# Side-chain swaps in a minibinder against FliS

The target is the flagellar protein FliS from Citricoccus.

Target sequence: MLGTTQRNPIEEMRRRELMTATPAQLTVKLFQRLILDLHRAATDLQQGQTTTASGHLIHAQSILSELDGTLDVNAWAGAADLKSVYAFCLQTISAANQNSDANAVLSAIELLTPVSEAFEQAAKTA

Starting binder sequence: MVKKLSPEEAAEVVRNLSAEEAVRAIRSMMEKGEIGLFAKLLKLLVRSGEISEEEAREINRAFVRRVARRR

Co-folded model of the target and the binder:
């Protein structure tokens, strides 16, 4: 057993980016993962793979719930509205899981994609 | 207390969300402690499989050192 871990060039670049990451950049990565989980769940539901889809939906809910918990409703004039969108998406994802409703998952993706894009722009200007 | 939105109201809120508002959201998240926020975000990345626990510890130490160097 060798005690030295080696990474390929792509993994090393990713690691170096994370080593210098800001909270904004980590937030963007979490939105990207959330949306990926939702896409995987929608595909699984369309293929009748309800147990696998449920795992992705639960993971997506966990990410979104934690992001919501970090946001103060009184932080600025629009904060309450943004938290209301998170609550809407959390309820939508929960109902989609219970009903195996792929279209509801796709609707959540449509709402969360522009939110993720706004955070991407914010991370560029931080 | 947040308002329960209809699908149409949720779409309208999202249509009006700007990068400037996202900056305010990030700043608000950091007000409770930048180091604590960063650690929480790393734990989520570990759970997602994006990084290992060992990588998360390395990344967190580097971040804490960067914060500590500020005056």
């Amino acid at each position: 057993m060798l005690g030295t871990t080696q990474r390929n060039p792509i993994e090393e670049m990713r690691r170096r980016e994370l080593m210098t990451a800001t909270p904004a950049q980590l937030t963007v990565k979490l939105f990207q993962r959330l949306i990926l989980d939702l896409h995987r769940a929608a595909t699984d539901l369309q293929q009748g793979q309800t147990t696998t889809a449920s795992g992705h939906l639960i993971h997506a809910q966990s990410i979104l719930s934690e992001l919501d918990g970090t946001l103060d409703v009184n932080a600025w004039a629009g904060a309450a509205d943004l938290k209301s969108v998170y609550a809407f998406c959390l309820q939508t994802i929960s109902a989609a899981n219970q009903n195996s409703d792929a279209n509801a998952v796709l609707s959540a993706i449509e709402l969360l994609t522009p939110v993720s894009e706004a955070f991407e722009q914010a991370a560029k200007t931080a | 207390m947040v308002k329960k939105l209809s699908p149409e109201e949720a779409a309208e809120v999202v249509r009006n969300l700007s990068a400037e508002e996202a900056v305010r959201a990030i700043r608000s998240m950091m007000e409770k402690g930048e180091i604590g926020l960063f650690a929480k975000l790393l734990k989520l990345l570990v759970r997602s499989g994006e990084i290992s626990e060992e990588e998360a510890r390395e990344i967190n130490r580097a971040f804490v050192r960067r914060v500590a160097r500020r005056r």

Nothing here has been assayed: all structures and effects on binding are a model's predictions.

## Trial 1: P to K at position 7, L to I at position 44

Together, these binder swaps outperform the starting design in silico. In helix 1, K7 keeps proline's contact with target F88 and adds a hydrogen bond to target S107. In helix 3, I44 meets target L30 and E66 as leucine did, while binder K40 loses its salt bridge to E66. Neither swap can be credited alone. Both enter the parent, the best design so far, on which each trial builds.

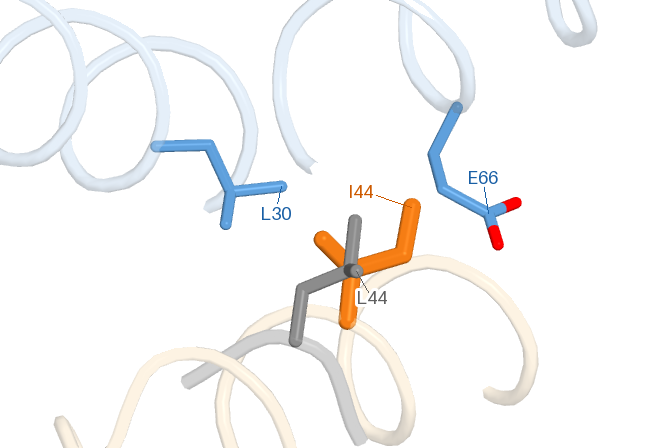
L to I at position 44 beside target L30 and E66, with the old side chain gray, the new one orange and target residues blue. Here and below, any dashes link polar atoms that lie close in one sampled model; the text follows the consensus of the predictions, so the two can differ.

## Trial 2: L to V at position 41, A to M at position 62

The pair is predicted to be strongly deleterious and is dropped. The shorter V41 still reaches target L26 and L30 but loses P23, as does binder F38. M62 touches target M19 just as alanine did. Looser packing around target P23 is a plausible cause.

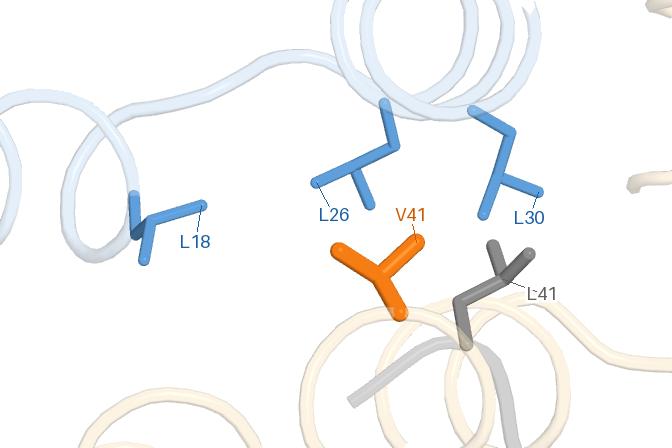
L to V at position 41 near target L18, L26 and L30, with the old binder overlaid on the new pose.

## Trial 3: E to L at position 58

The predicted effect is positive. This helix 4 position trades a salt bridge with target R15 for nonpolar contact with target M19. Exposed salt bridges compete with water, so covering the methionine may be worth more. L58 joins the parent.

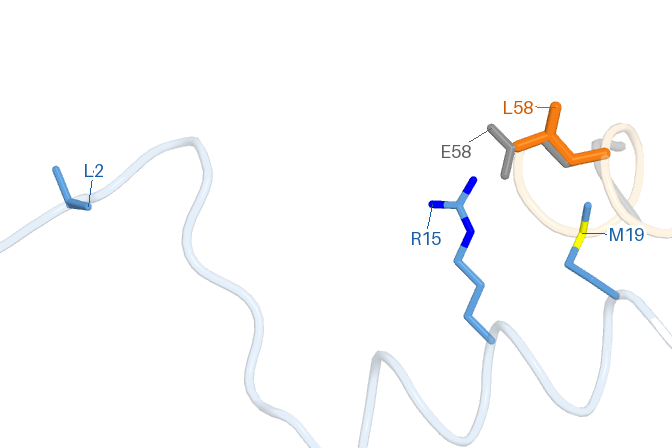
E to L at position 58, with target L2, R15 and M19.

## Trial 4: F to I at position 38, E to W at position 50

This design underperforms the parent in silico by a wide margin and is discarded. In helix 3, I38 retains target P23 and L26 but loses A21 and T22. In the following loop, W50 gives up the salt bridge to target R33, instead touching target K29 and making a backbone hydrogen bond with target R14. Either loss could be responsible.

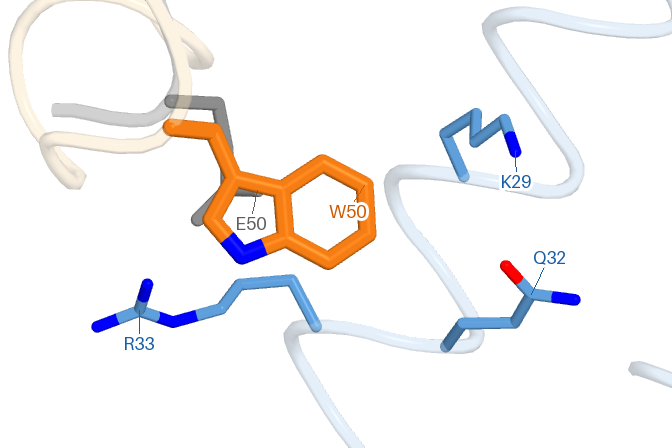
E to W at position 50, with target K29, Q32 and R33.

## Trial 5: A to V at position 10

The swap is computed to be unfavorable, so A10 stays. Valine adds target V85 to alanine's contacts with F88 and L111, but binder L5 loses V85 and binder K7 loses its hydrogen bond. The branched side chain may nudge helix 1 out of a close fit.

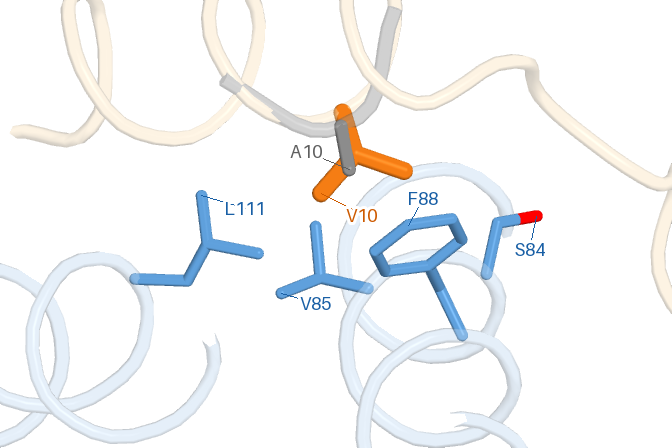
A to V at position 10, with target S84, V85, F88 and L111.

## Trial 6: R to H at position 47

Histidine is predicted to destabilize the complex and is not kept. From helix 3, R47 forms a salt bridge with target E66, which H47 only grazes. Shorter and mostly uncharged, histidine probably cannot replace that pairing.

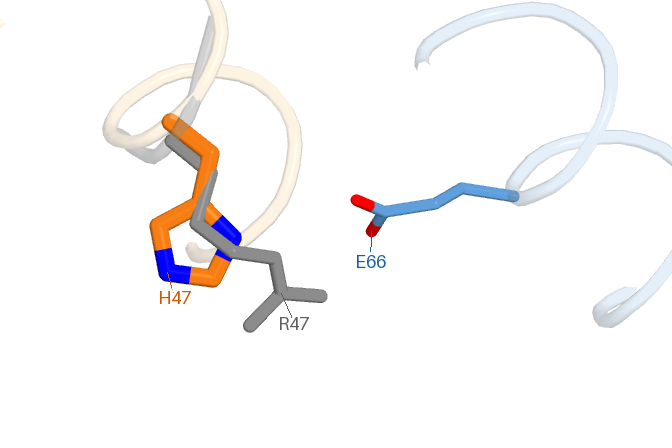
R to H at position 47, with target E66.

## Trial 7: R to P at position 66

The predicted effect is large and negative. R66 lies against target T20 and hydrogen-bonds to the backbone of target M19 and A21, whereas proline makes no lasting contact. It likely both removes an anchor and distorts helix 4, having no backbone NH to donate. The parent keeps R66.

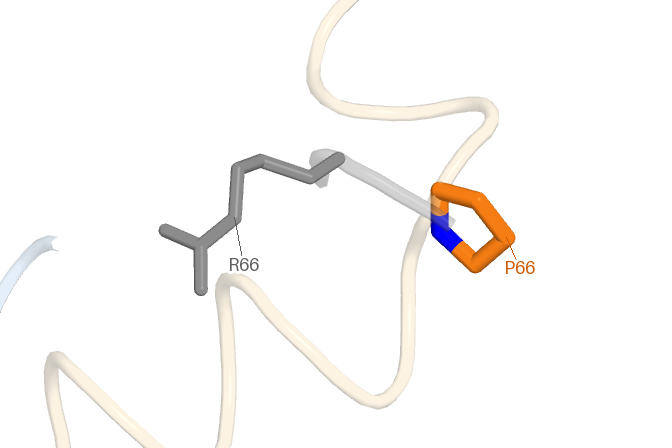
R to P at position 66, with the old binder overlaid on the new pose and no target residue near enough to draw.

## Trial 8: F to Y at position 38, L to M at position 41

These swaps are computed to be highly unfavorable, and neither is kept. Y38 gains a hydrogen bond to the backbone of target A21 but loses target T22. Position 41 shifts from target P23 and L26 to L30 and T70. As in trial 2, replacing L41 costs its P23 contact, though tyrosine may share the blame.

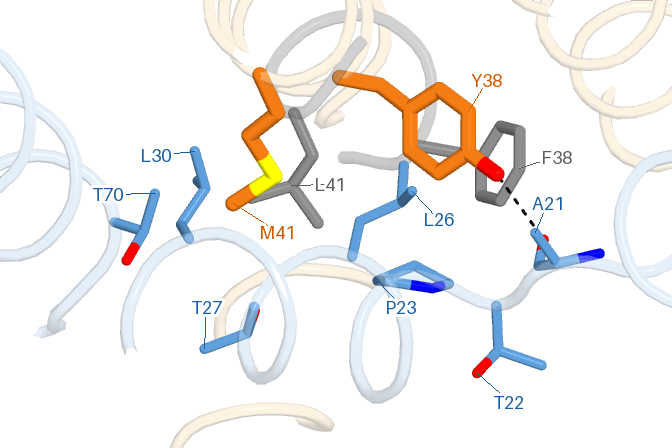
F to Y at position 38 and L to M at position 41, with target residues including A21, P23, L26, L30 and T70.

## Trial 9: V to A at position 14, E to D at position 50

The combination is predicted to destabilize the complex greatly, and the parent stands. In helix 1, V14 nestles among target V85, L111, P114 and V115, which alanine scarcely reaches. D50 preserves the salt bridge to target R33 but no longer rests against it. An underfilled hydrophobic patch is a likely cost, although the two effects cannot be separated.

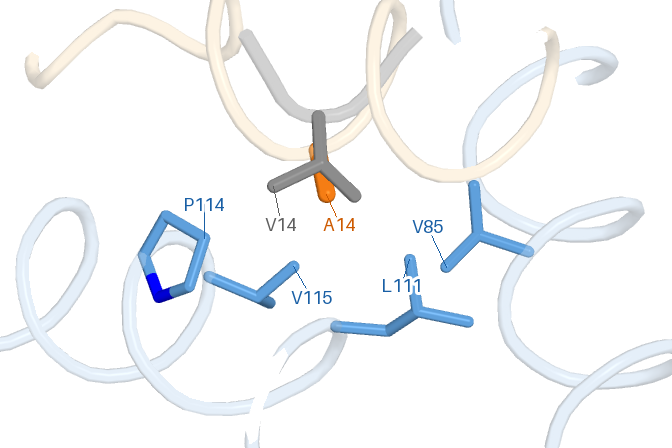
V to A at position 14, with target V85, L111, P114 and V115.

## Trial 10: R to D at position 47, E to D at position 50

In silico, this pair badly underperforms the parent and is dropped. D50 again pairs with target R33, but D47 loses the bridge to target E66 and could repel that acid. This agrees with trial 6, though D50 may also contribute.

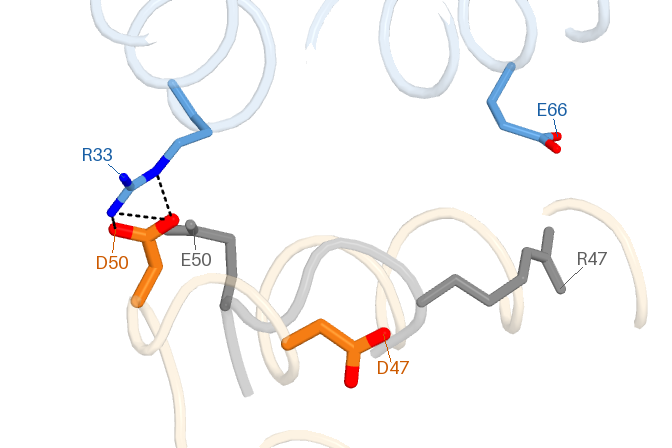
R to D at position 47 and E to D at position 50, with target R33 and E66.

## Trial 11: L to F at position 17, F to H at position 38

The pair is predicted to be beneficial, and both swaps enter the parent. From the loop after helix 1, F17 keeps target V115 and A118 and also reaches L82 and F119, plausibly filling that hydrophobic surface better. H38 stays against target P23 and L26 and hydrogen-bonds to the backbone of target A21. Y38 makes that bond too in trial 8, so the bond alone guarantees no gain.

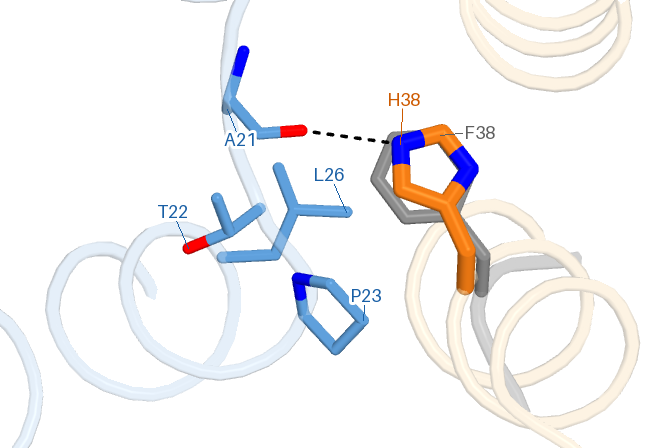
F to H at position 38, with target A21, T22, P23 and L26.

## Trial 12: S to I at position 28, E to Q at position 55

Here the predicted effect is negative, leaving the parent unchanged. In helix 2, I28 adds target A75 to the existing W76 contact. In helix 4, Q55 escapes the like charge of target E11 but forfeits a salt bridge with target R14. That loss may dominate, even though binder E50 now pairs with R14.

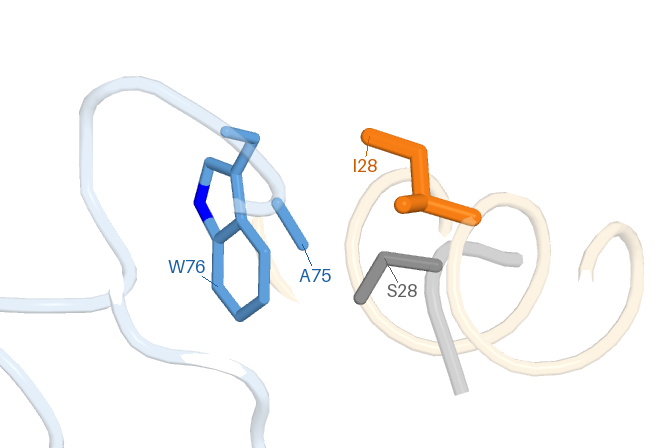
S to I at position 28, with target A75 and W76.

## Trial 13: R to N at position 24, L to W at position 37

These swaps are predicted to be neutral and are not carried forward. Position 24, in helix 2, still touches target W76, and position 37, in helix 3, still touches target P23. Tryptophan's extra bulk finds no new partner, which may explain the lack of gain.

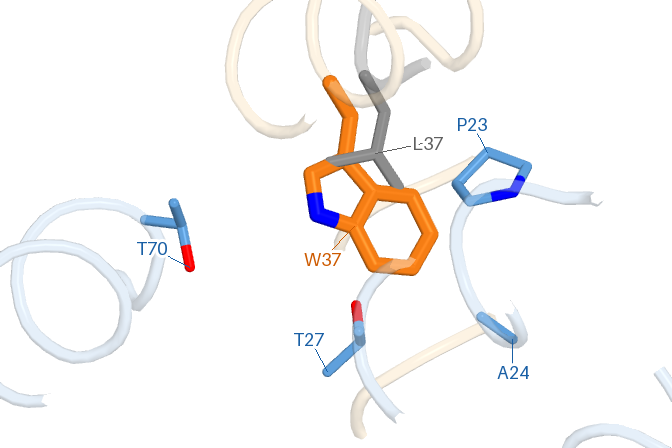
L to W at position 37, with target P23, A24, T27 and T70.

## Trial 14: M to Q at position 1, A to S at position 22

The design roughly matches the parent in silico and does not replace it. Neither residue at position 1 engages the target steadily. In helix 2, S22 keeps target A118 but loses F119. Neighboring binder residues both gain and lose contacts, perhaps cancelling out.

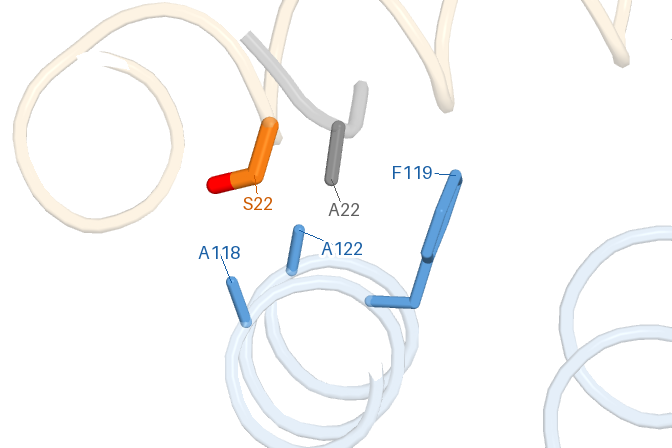
A to S at position 22, with target A118, F119 and A122.

## Trial 15: K to A at position 7

The predicted effect is negligible, and K7 stays. Alanine still touches target F88 but cannot hydrogen-bond to target S107, so that bond appears dispensable. The gain in trial 1 may instead come from removing proline or from I44.

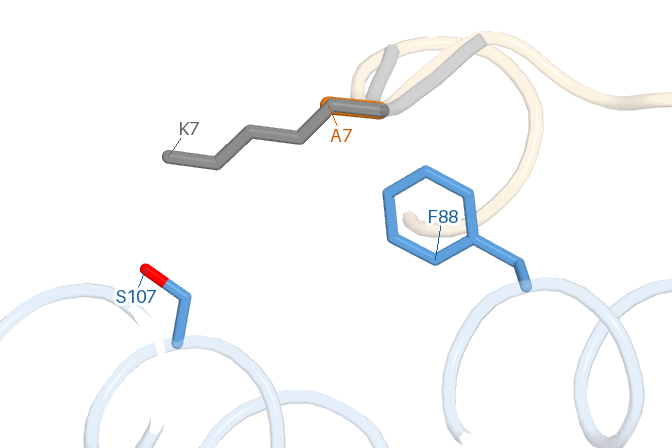
K to A at position 7, with target F88 and S107.

## Trial 16: E to D at position 55, F to P at position 63

This pair is computed to be strongly unfavorable and is discarded. D55 exchanges the salt bridge with target R14 for bridges with target R7 and R15. P63 loses phenylalanine's contact with target P23, and binder H38 loses its bond to target A21. Proline disrupting helix 4 is a likely cause, though it is not tested alone.

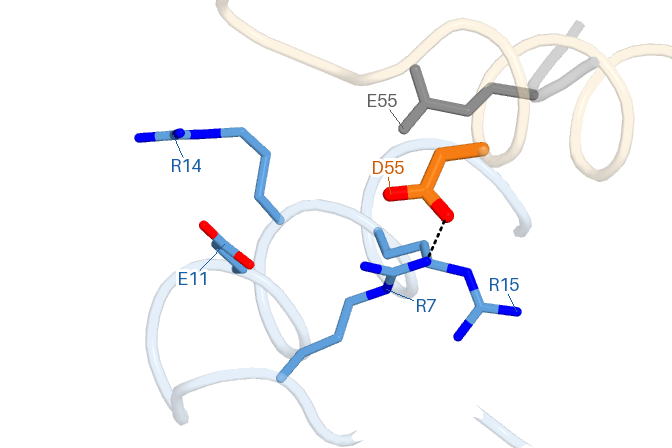
E to D at position 55, with target R7, E11, R14 and R15.

## The resulting design

The best design comes from trial 11 and far outperforms the start in silico, with a confidently predicted interface. Its new residues are K7, F17, H38, I44 and L58.

Final binder sequence: MVKKLSKEEAAEVVRNFSAEEAVRAIRSMMEKGEIGLHAKLLKILVRSGEISEEEARLINRAFVRRVARRR

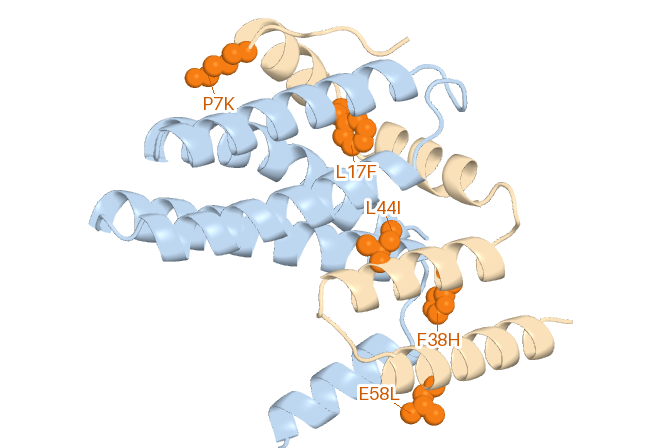
The whole final complex, with the target pale blue, the binder pale orange and side chains that differ from the start as orange spheres.

## What FliS wants from a binder

The predictions favor well-fitted nonpolar side chains on two target surfaces. Along target V85, F88, L111, V115 and F119, they favor a small alanine at binder position 10, valine at 14 and phenylalanine at 17. Around target M19, P23 and L26, they favor leucine at binder positions 41 and 58 and phenylalanine at 63.

The favored polar contacts join binder R66 and H38 to the target backbone around A21, binder R47 to target E66, and binder E50 and E55 to target R33 and R14, respectively. Single swaps support the preferences at positions 10, 47, 58 and 66; the others are inferred from pairs. Binder positions 1, 7, 22, 24 and 37 appear to tolerate the swaps tried.

The predictions argue against proline in helix 4, extra bulk at position 10, a smaller residue at 14, replacing binder L41 or E50, and removing the charge at 47 or 55.